Biochemist: The target is a mannose-6-phosphate isomerase-like protein of the cupin superfamily, from Kribbella, or possibly one domain of it.

Its sequence: MTNEPIDLRAVLKTFDELWSPRIAARINDYDVRVTHVAGSYIWHVHETTDEFFLVLEGELSIALRDPDERVVSLTPGTVFVVPRGVYHRPFSDAGADIVVIDPAGTPTTGDTHDTLPDHIRTSTGIPLD

The starting 68-residue minibinder: SSSDLDPDTPEGREFNASARRLLAQYRKLKAAGKLTSSKYRRYLRSAKYRKKNYPKNKIAAATLKAVQ

Folding the sequences together gives this model.
Amino acid sequence: MTNEPIDLRAVLKTFDELWSPRIAARINDYDVRVTHVAGSYIWHVHETTDEFFLVLEGELSIALRDPDERVVSLTPGTVFVVPRGVYHRPFSDAGADIVVIDPAGTPTTGDTHDTLPDHIRTSTGIPLD
Amino acid sequence: SSSDLDPDTPEGREFNASARRLLAQYRKLKAAGKLTSSKYRRYLRSAKYRKKNYPKNKIAAATLKAVQ
């Protein structure tokens, strides 16, 4: 195995699933995950870890309870870090391709303990082949 | 599958509302003559992904048909 640069847009072209991150790279104990998004994810929280968002293409909004509800908007090349303990809900009407950095094994549904909607599947990231 | 998105749940309603907002944005820009090729491709891609991921959702299907 050789250590070569990874083309994130090429990785994103290998799948069509929404909200289903692929682990494109690892740095220390963190996954660099890439994801197609459209519509809305669920409200969730990571109690002990911050969560990094970067938009490669399209538009992403993140609703936050910090502590009052507010929305931040990300365009290509912008970054936002959701602090640990902050409930948040990513959403995108126009859709986006994004990078998310979390510790390895972090579930997409966070530490939320409420019943999940039937169409939401928890993922810890799908490794590349 | 029959359980892609349930329109009678808050999550299903929000997905449908999001798809309707996509279509409204598309129609507004098109009517104003401000729909660029890059925005068109973005809207079409979003509609295609929604339909592919939720094949039984009627709003996703209608949105794709309207944008194509």

Where do they meet?

Structural biologist: At an acidic patch of loops and strands. Binder helix 2 spans target D16, L18, E57, A94 and D97, while helices 1 and 2 both reach target D93. All structures and outcomes here are predictions, with nothing measured. Each candidate is built on the best design so far, the template.

Biochemist: Following R21K+R45A+N53G, how does binding compare with the template?

Structural biologist: It is predicted to be far worse, with no reliable placement. In the template, R21 pairs with target D93, R45 bridges target E57 and D97, and N53 hydrogen-bonds to the target backbone at D16 and L18. Alanine and glycine cannot supply those side-chain bonds, which may explain the loss.

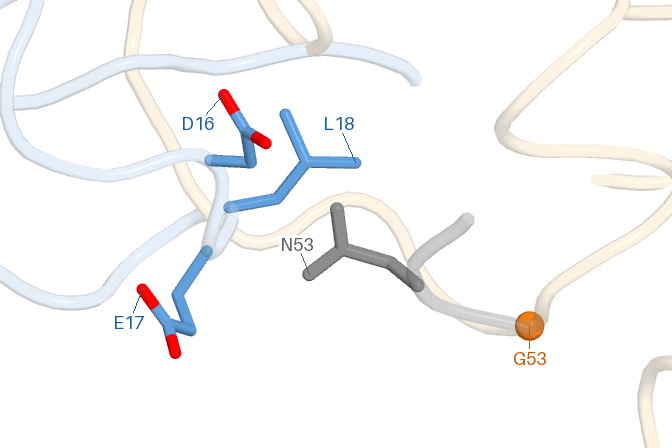
N53G is overlaid on the template pose near target D16, E17 and L18, with the old side chain gray, the new residue orange and the target blue. Only one of the repeated predictions is pictured each time, with dashes for its possible hydrogen bonds; some don't hold up in repeat predictions, and the text doesn't count them.

Biochemist: Would R21K+L22Q+Q25H be a gain or a loss?

Structural biologist: A large predicted loss, leaving the pose uncertain. L22 and Q25 only graze the target's D93 loop, where R21 makes its salt bridge. Lysine keeps the charge but lacks arginine's broad hydrogen-bonding group, though any of these edits could be responsible.

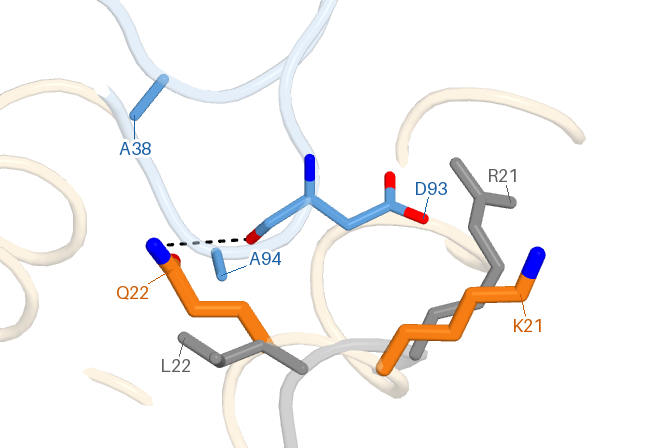
R21K and L22Q appear with target A38, D93 and A94.

Biochemist: After L5A+E14D+S18N, does the binder attach better?

Structural biologist: No, it is expected to attach far less well, and its position is unresolved. Alanine shortens L5, which rests on target H119, and asparagine may not reproduce S18's hydrogen bond to target D93. E14 is peripheral, but aspartate generally suits helices less.

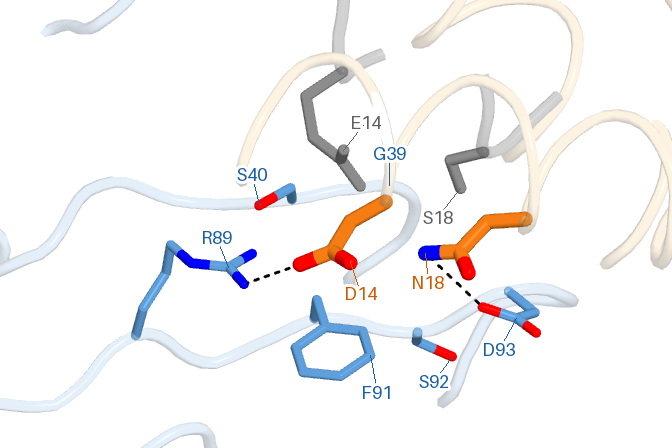
S18N and E14D appear with target S40, R89 and D93.

Biochemist: How does R21K+R42L+Y49H stack up against the template?

Structural biologist: Far behind in predicted binding. L42 still lies against the target but loses arginine's salt bridge to target E57 and backbone bonds to target A94 and G95. K21 touches target D93 without a salt bridge. H49 bonds to target D16's backbone but leaves target H36. The binder shifts, plausibly because its polar anchors weaken.

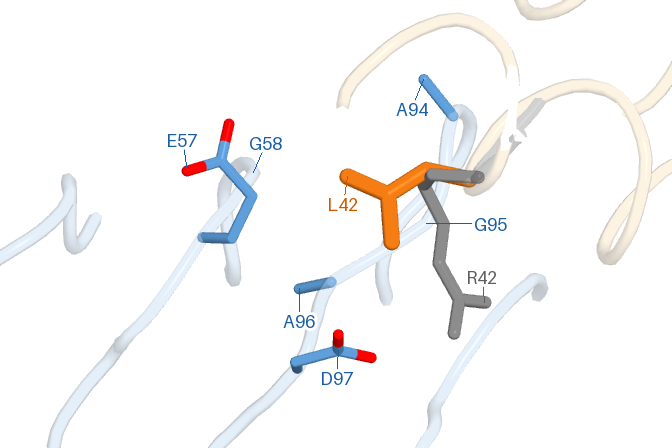
R42L appears near target E57, A94 and G95, with the template overlaid on the new pose.

Biochemist: Estimate whether R42N+R45N+Y49P improves, impairs or maintains binding.

Structural biologist: It likely impairs it greatly, and no dependable pose emerges. Short, neutral asparagines cannot replace the arginines' salt bridges to the target's E57 and D97 patch. Proline removes the ring lying on target D16, L18 and H36, and may distort helix 2.

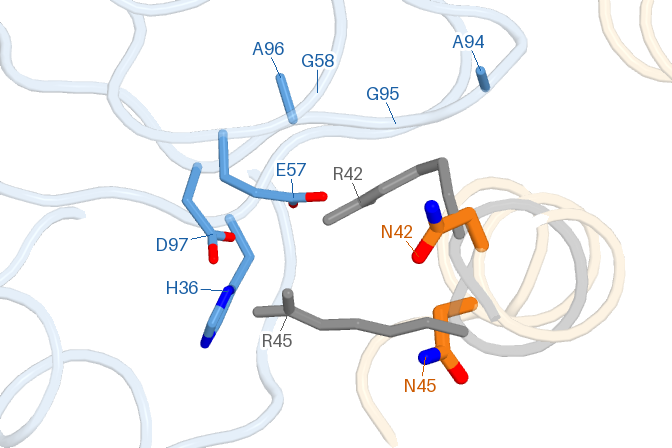
R42N and R45N are overlaid on the template pose near target E57 and D97.

Biochemist: How does binding compare following D4S+L5F+Y49E?

Structural biologist: It is computed to be worse. E49 keeps contact with target L18 but loses target D16 and H36, and an acid probably suits this acidic surface poorly. Neither S4 nor F5 keeps a steady hold on target H119.

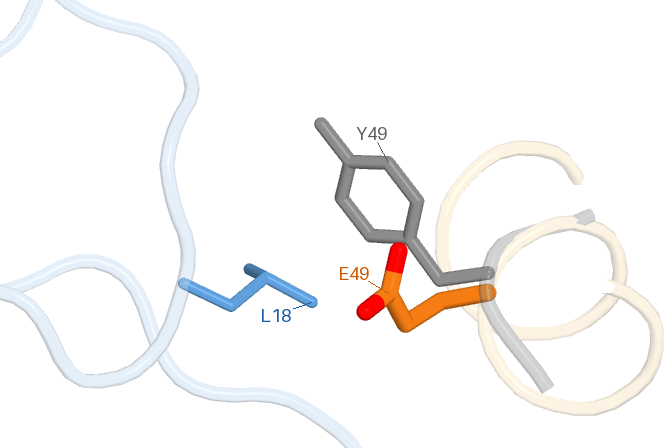
Y49E appears beside target L18, with the template overlaid on the new pose.

Biochemist: Is E11P+R21Q+Q25F a gain or a loss?

Structural biologist: A large modelled loss, without a trustworthy pose. Glutamine removes the charge pairing with target D93. Proline replaces E11, which leans on target P117, and might disturb helix 1, while F25 adds bulk at the interface's edge.

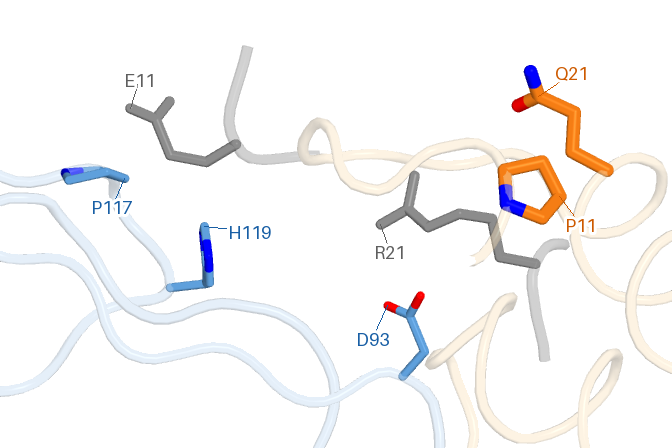
E11P and R21Q are overlaid on the template pose near target D93, P117 and H119.

Biochemist: Does L22W+R50M+K52R attach better than the template?

Structural biologist: No, far less well in the prediction, which cannot place it reliably. R50 lies on target A38 and bonds to target D93's backbone, and methionine's side chain has no such donor. R52 could in principle preserve K52's salt bridge to target D16, while W22 might crowd the target loop.

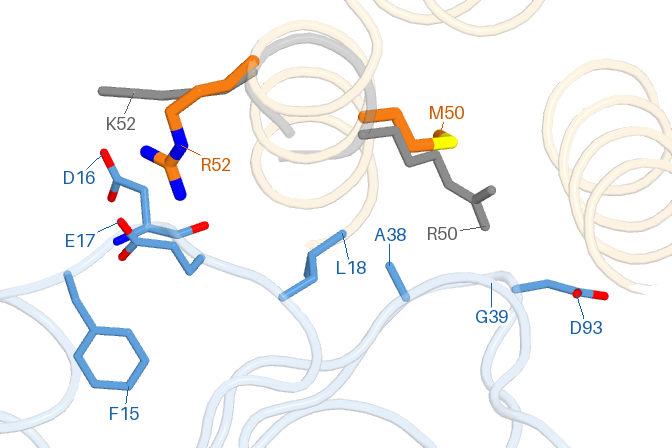
R50M and K52R are overlaid on the template pose near target D16, A38 and D93.

Biochemist: How does S3T+E14I+R50Y stack up?

Structural biologist: Far behind, as modelled. Y50 bonds to the target backbone at G39 and D93, yet the binder shifts, losing R42's salt bridge and its packing on target P117 and H119. T3 and I14 offer little contact. The new local bond apparently cannot compensate.

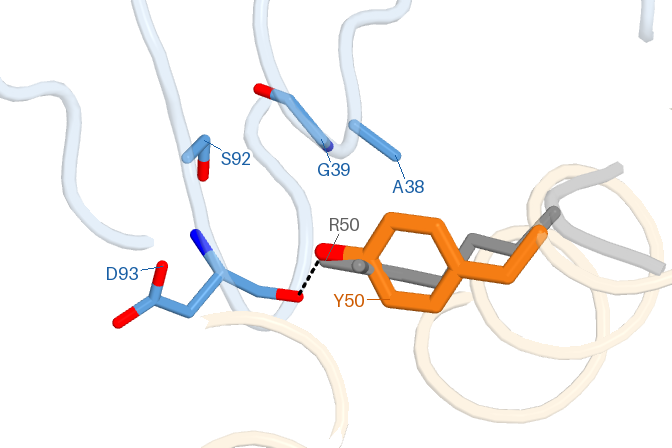
R50Y appears near target A38, G39 and D93, with the template overlaid on the new pose.

Biochemist: Would you estimate that E11W+Q25H+Y54F improves, impairs or maintains binding?

Structural biologist: It likely improves it, and this candidate becomes the template. Where E11 rests only on target P117, W11 covers target P117 and I120 and hydrogen-bonds to target S40's backbone. Indole offers both a broad nonpolar face and a donor. H25 still grazes target D93, and F54 keeps tyrosine's contact with target H119. Tryptophan is the plausible contributor, though it is not tested alone.

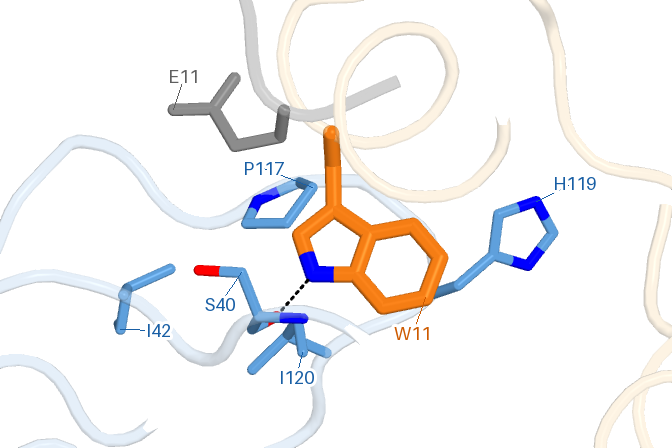
E11W appears with target S40, P117 and I120.

Biochemist: Following D4I+Y43K+A62E, how does binding compare?

Structural biologist: It is predicted to be far worse. I4 loses D4's backbone hydrogen bond to target H119, K43 scarcely reaches target A94 where tyrosine packs, and position 62 stays off the interface. R42 also loses its bonds to the target backbone, so Y43 may help seat its neighbor.

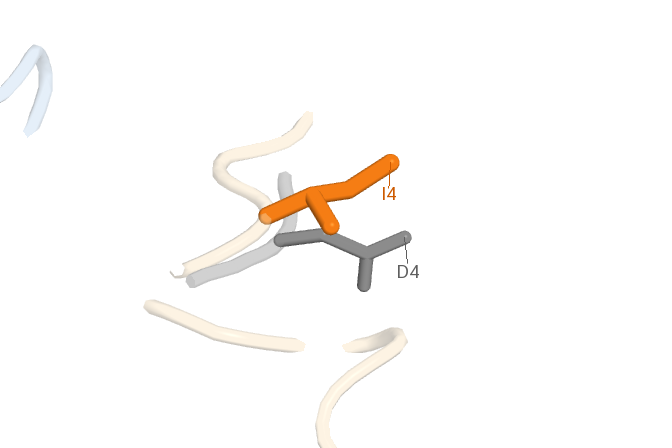
D4I is shown with the template overlaid on the new pose and no target residue close enough to draw.

Biochemist: Would S2A+K39D+Y43K be a gain or a loss?

Structural biologist: A large expected loss. In this template K39 pairs with target E59, and reversing its charge removes that bridge. K43 leaves target A94, and R42 loses its salt bridge and backbone bonds. A2 remains marginal, so the helix 2 edits seem likelier causes.

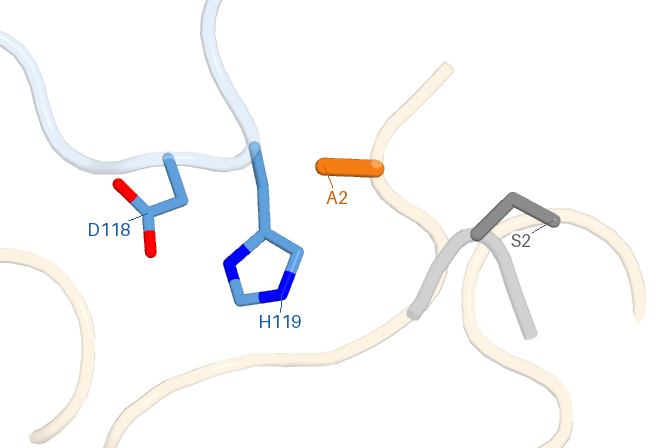
S2A appears with target D118 and H119.

Biochemist: After H25A+K51H+V67I, does the binder attach better?

Structural biologist: Yes, it is predicted to attach better, and it becomes the template. A25 gives up a glancing contact with target D93, and positions 51 and 67 have no steady contact before or after. W11 gains packing against target H119, but the edited residues' contacts do not explain the improvement.

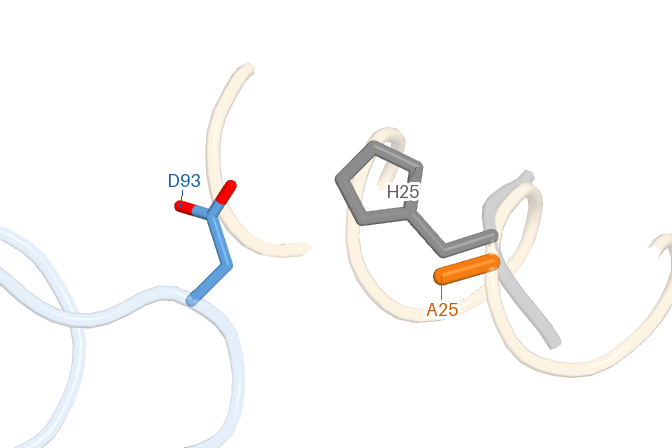
H25A appears with target D93.

Biochemist: How does S3A+W11E+K39D stack up against that template?

Structural biologist: Far behind in computed binding. W11 nestles among target S40, Y41, I42, P117, H119 and I120, whereas glutamate holds none of them, probably suiting that largely nonpolar patch poorly. D39 loses the bridge to target E59, A3 loses a faint touch on target D118, and the binder shifts.

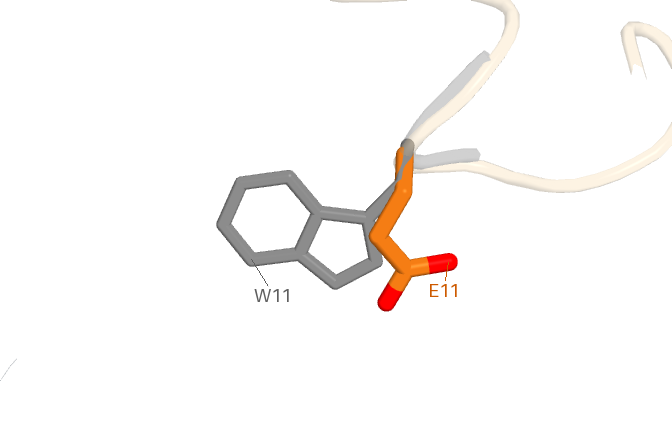
W11E is shown with the template overlaid on the new pose and no target residue within drawing range.

Biochemist: Estimate the effect of S2A+K39D+S46A on binding.

Structural biologist: It likely impairs it severely. A46 still sits against target A94 but lacks the hydroxyl that bonds to target D93's backbone. D39 again loses target E59, and R42's bridge to target E57 goes too. Position 2 has no steady contact either way.

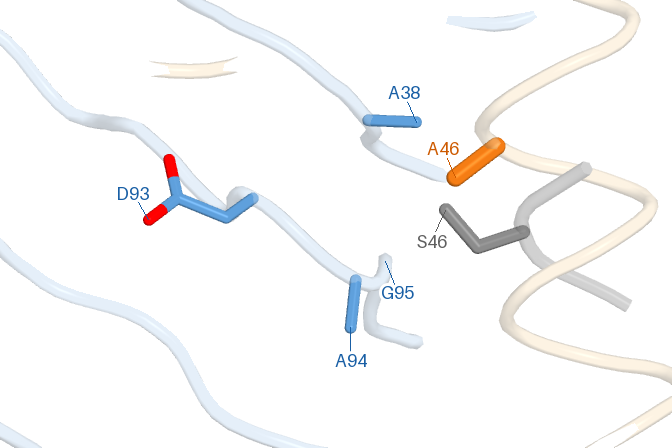
S46A appears with target D93 and A94.

Biochemist: How does S18G+R21Y+N53D compare with the template?

Structural biologist: Modelled binding is far worse, with no settled pose. Glycine and tyrosine remove the hydroxyl and positive charge that engage target D93. Aspartate resembles N53 in shape but lacks its amide donor, and would put a negative charge beside target D16 and E17.

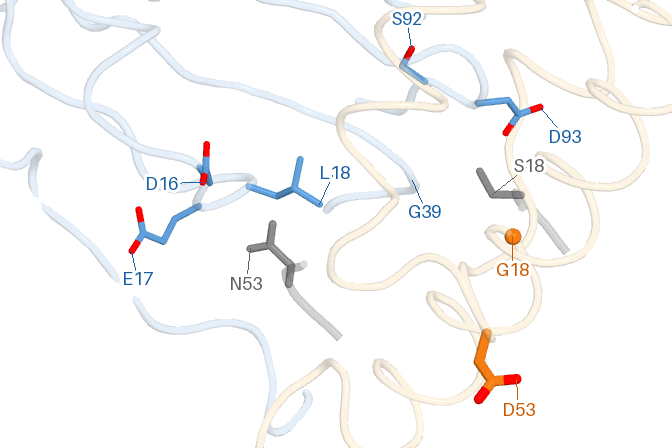
N53D and S18G are overlaid on the template pose near target D16, E17, L18 and D93.

Biochemist: Is E14M+R21E+N53I a gain or a loss?

Structural biologist: A large predicted loss. M14 gains packing on target S40 and R89, but E21 now faces target D93 with a like charge, presumably repelling it. I53 trades the backbone bonds at target D16 and L18 for contact with target H119. The binder shifts, and R45 loses its salt bridges.

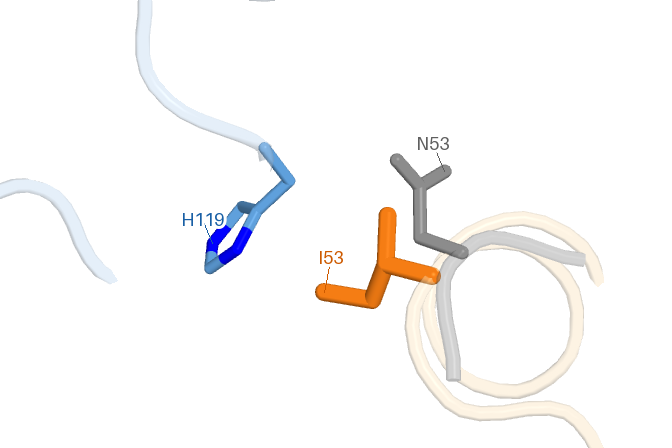
N53I appears beside target H119, with the template overlaid on the new pose.

Biochemist: Which design comes out best overall?

Structural biologist: The one carrying E11W+Q25A+K51H+Y54F+V67I, which is predicted to bind far better than the start.

Its sequence: SSSDLDPDTPWGREFNASARRLLAAYRKLKAAGKLTSSKYRRYLRSAKYRHKNFPKNKIAAATLKAIQ

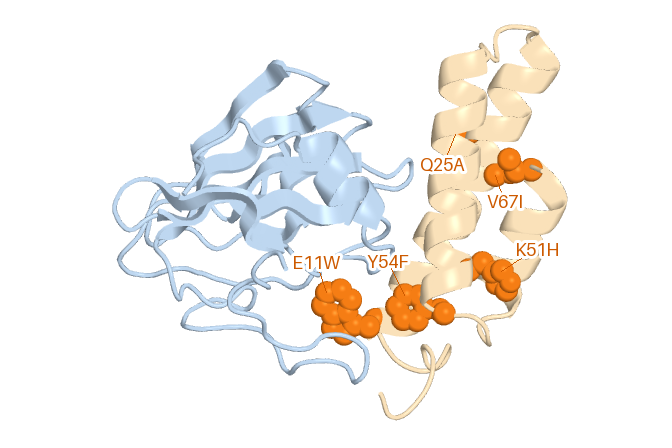
The final complex shows the target in pale blue, the binder in pale orange and side chains differing from the start as orange spheres.

Biochemist: What does this target want from a binder?

Structural biologist: The predictions favor positive side chains facing its acids: R21 at target D93, K39 at target E59, R42 at target E57, R45 at target E57 and D97, and K52 at target D16. They also favor hydrogen-bond donors, with S18 reaching target D93 and R42, S46, R50 and N53 gripping the target's loop backbones. Aromatics supply the packing: W11 around target P117 and I120, Y43 on target A94, Y49 across target L18 and H36, and F54 on target H119.

Because the edits come in groups, each residue's importance is an inference. Still, the predictions argue against putting acids at binder positions 21, 39, 49 or 53, replacing the interface arginines (even with lysine at 21), or stripping the rings from positions 11, 43 and 49.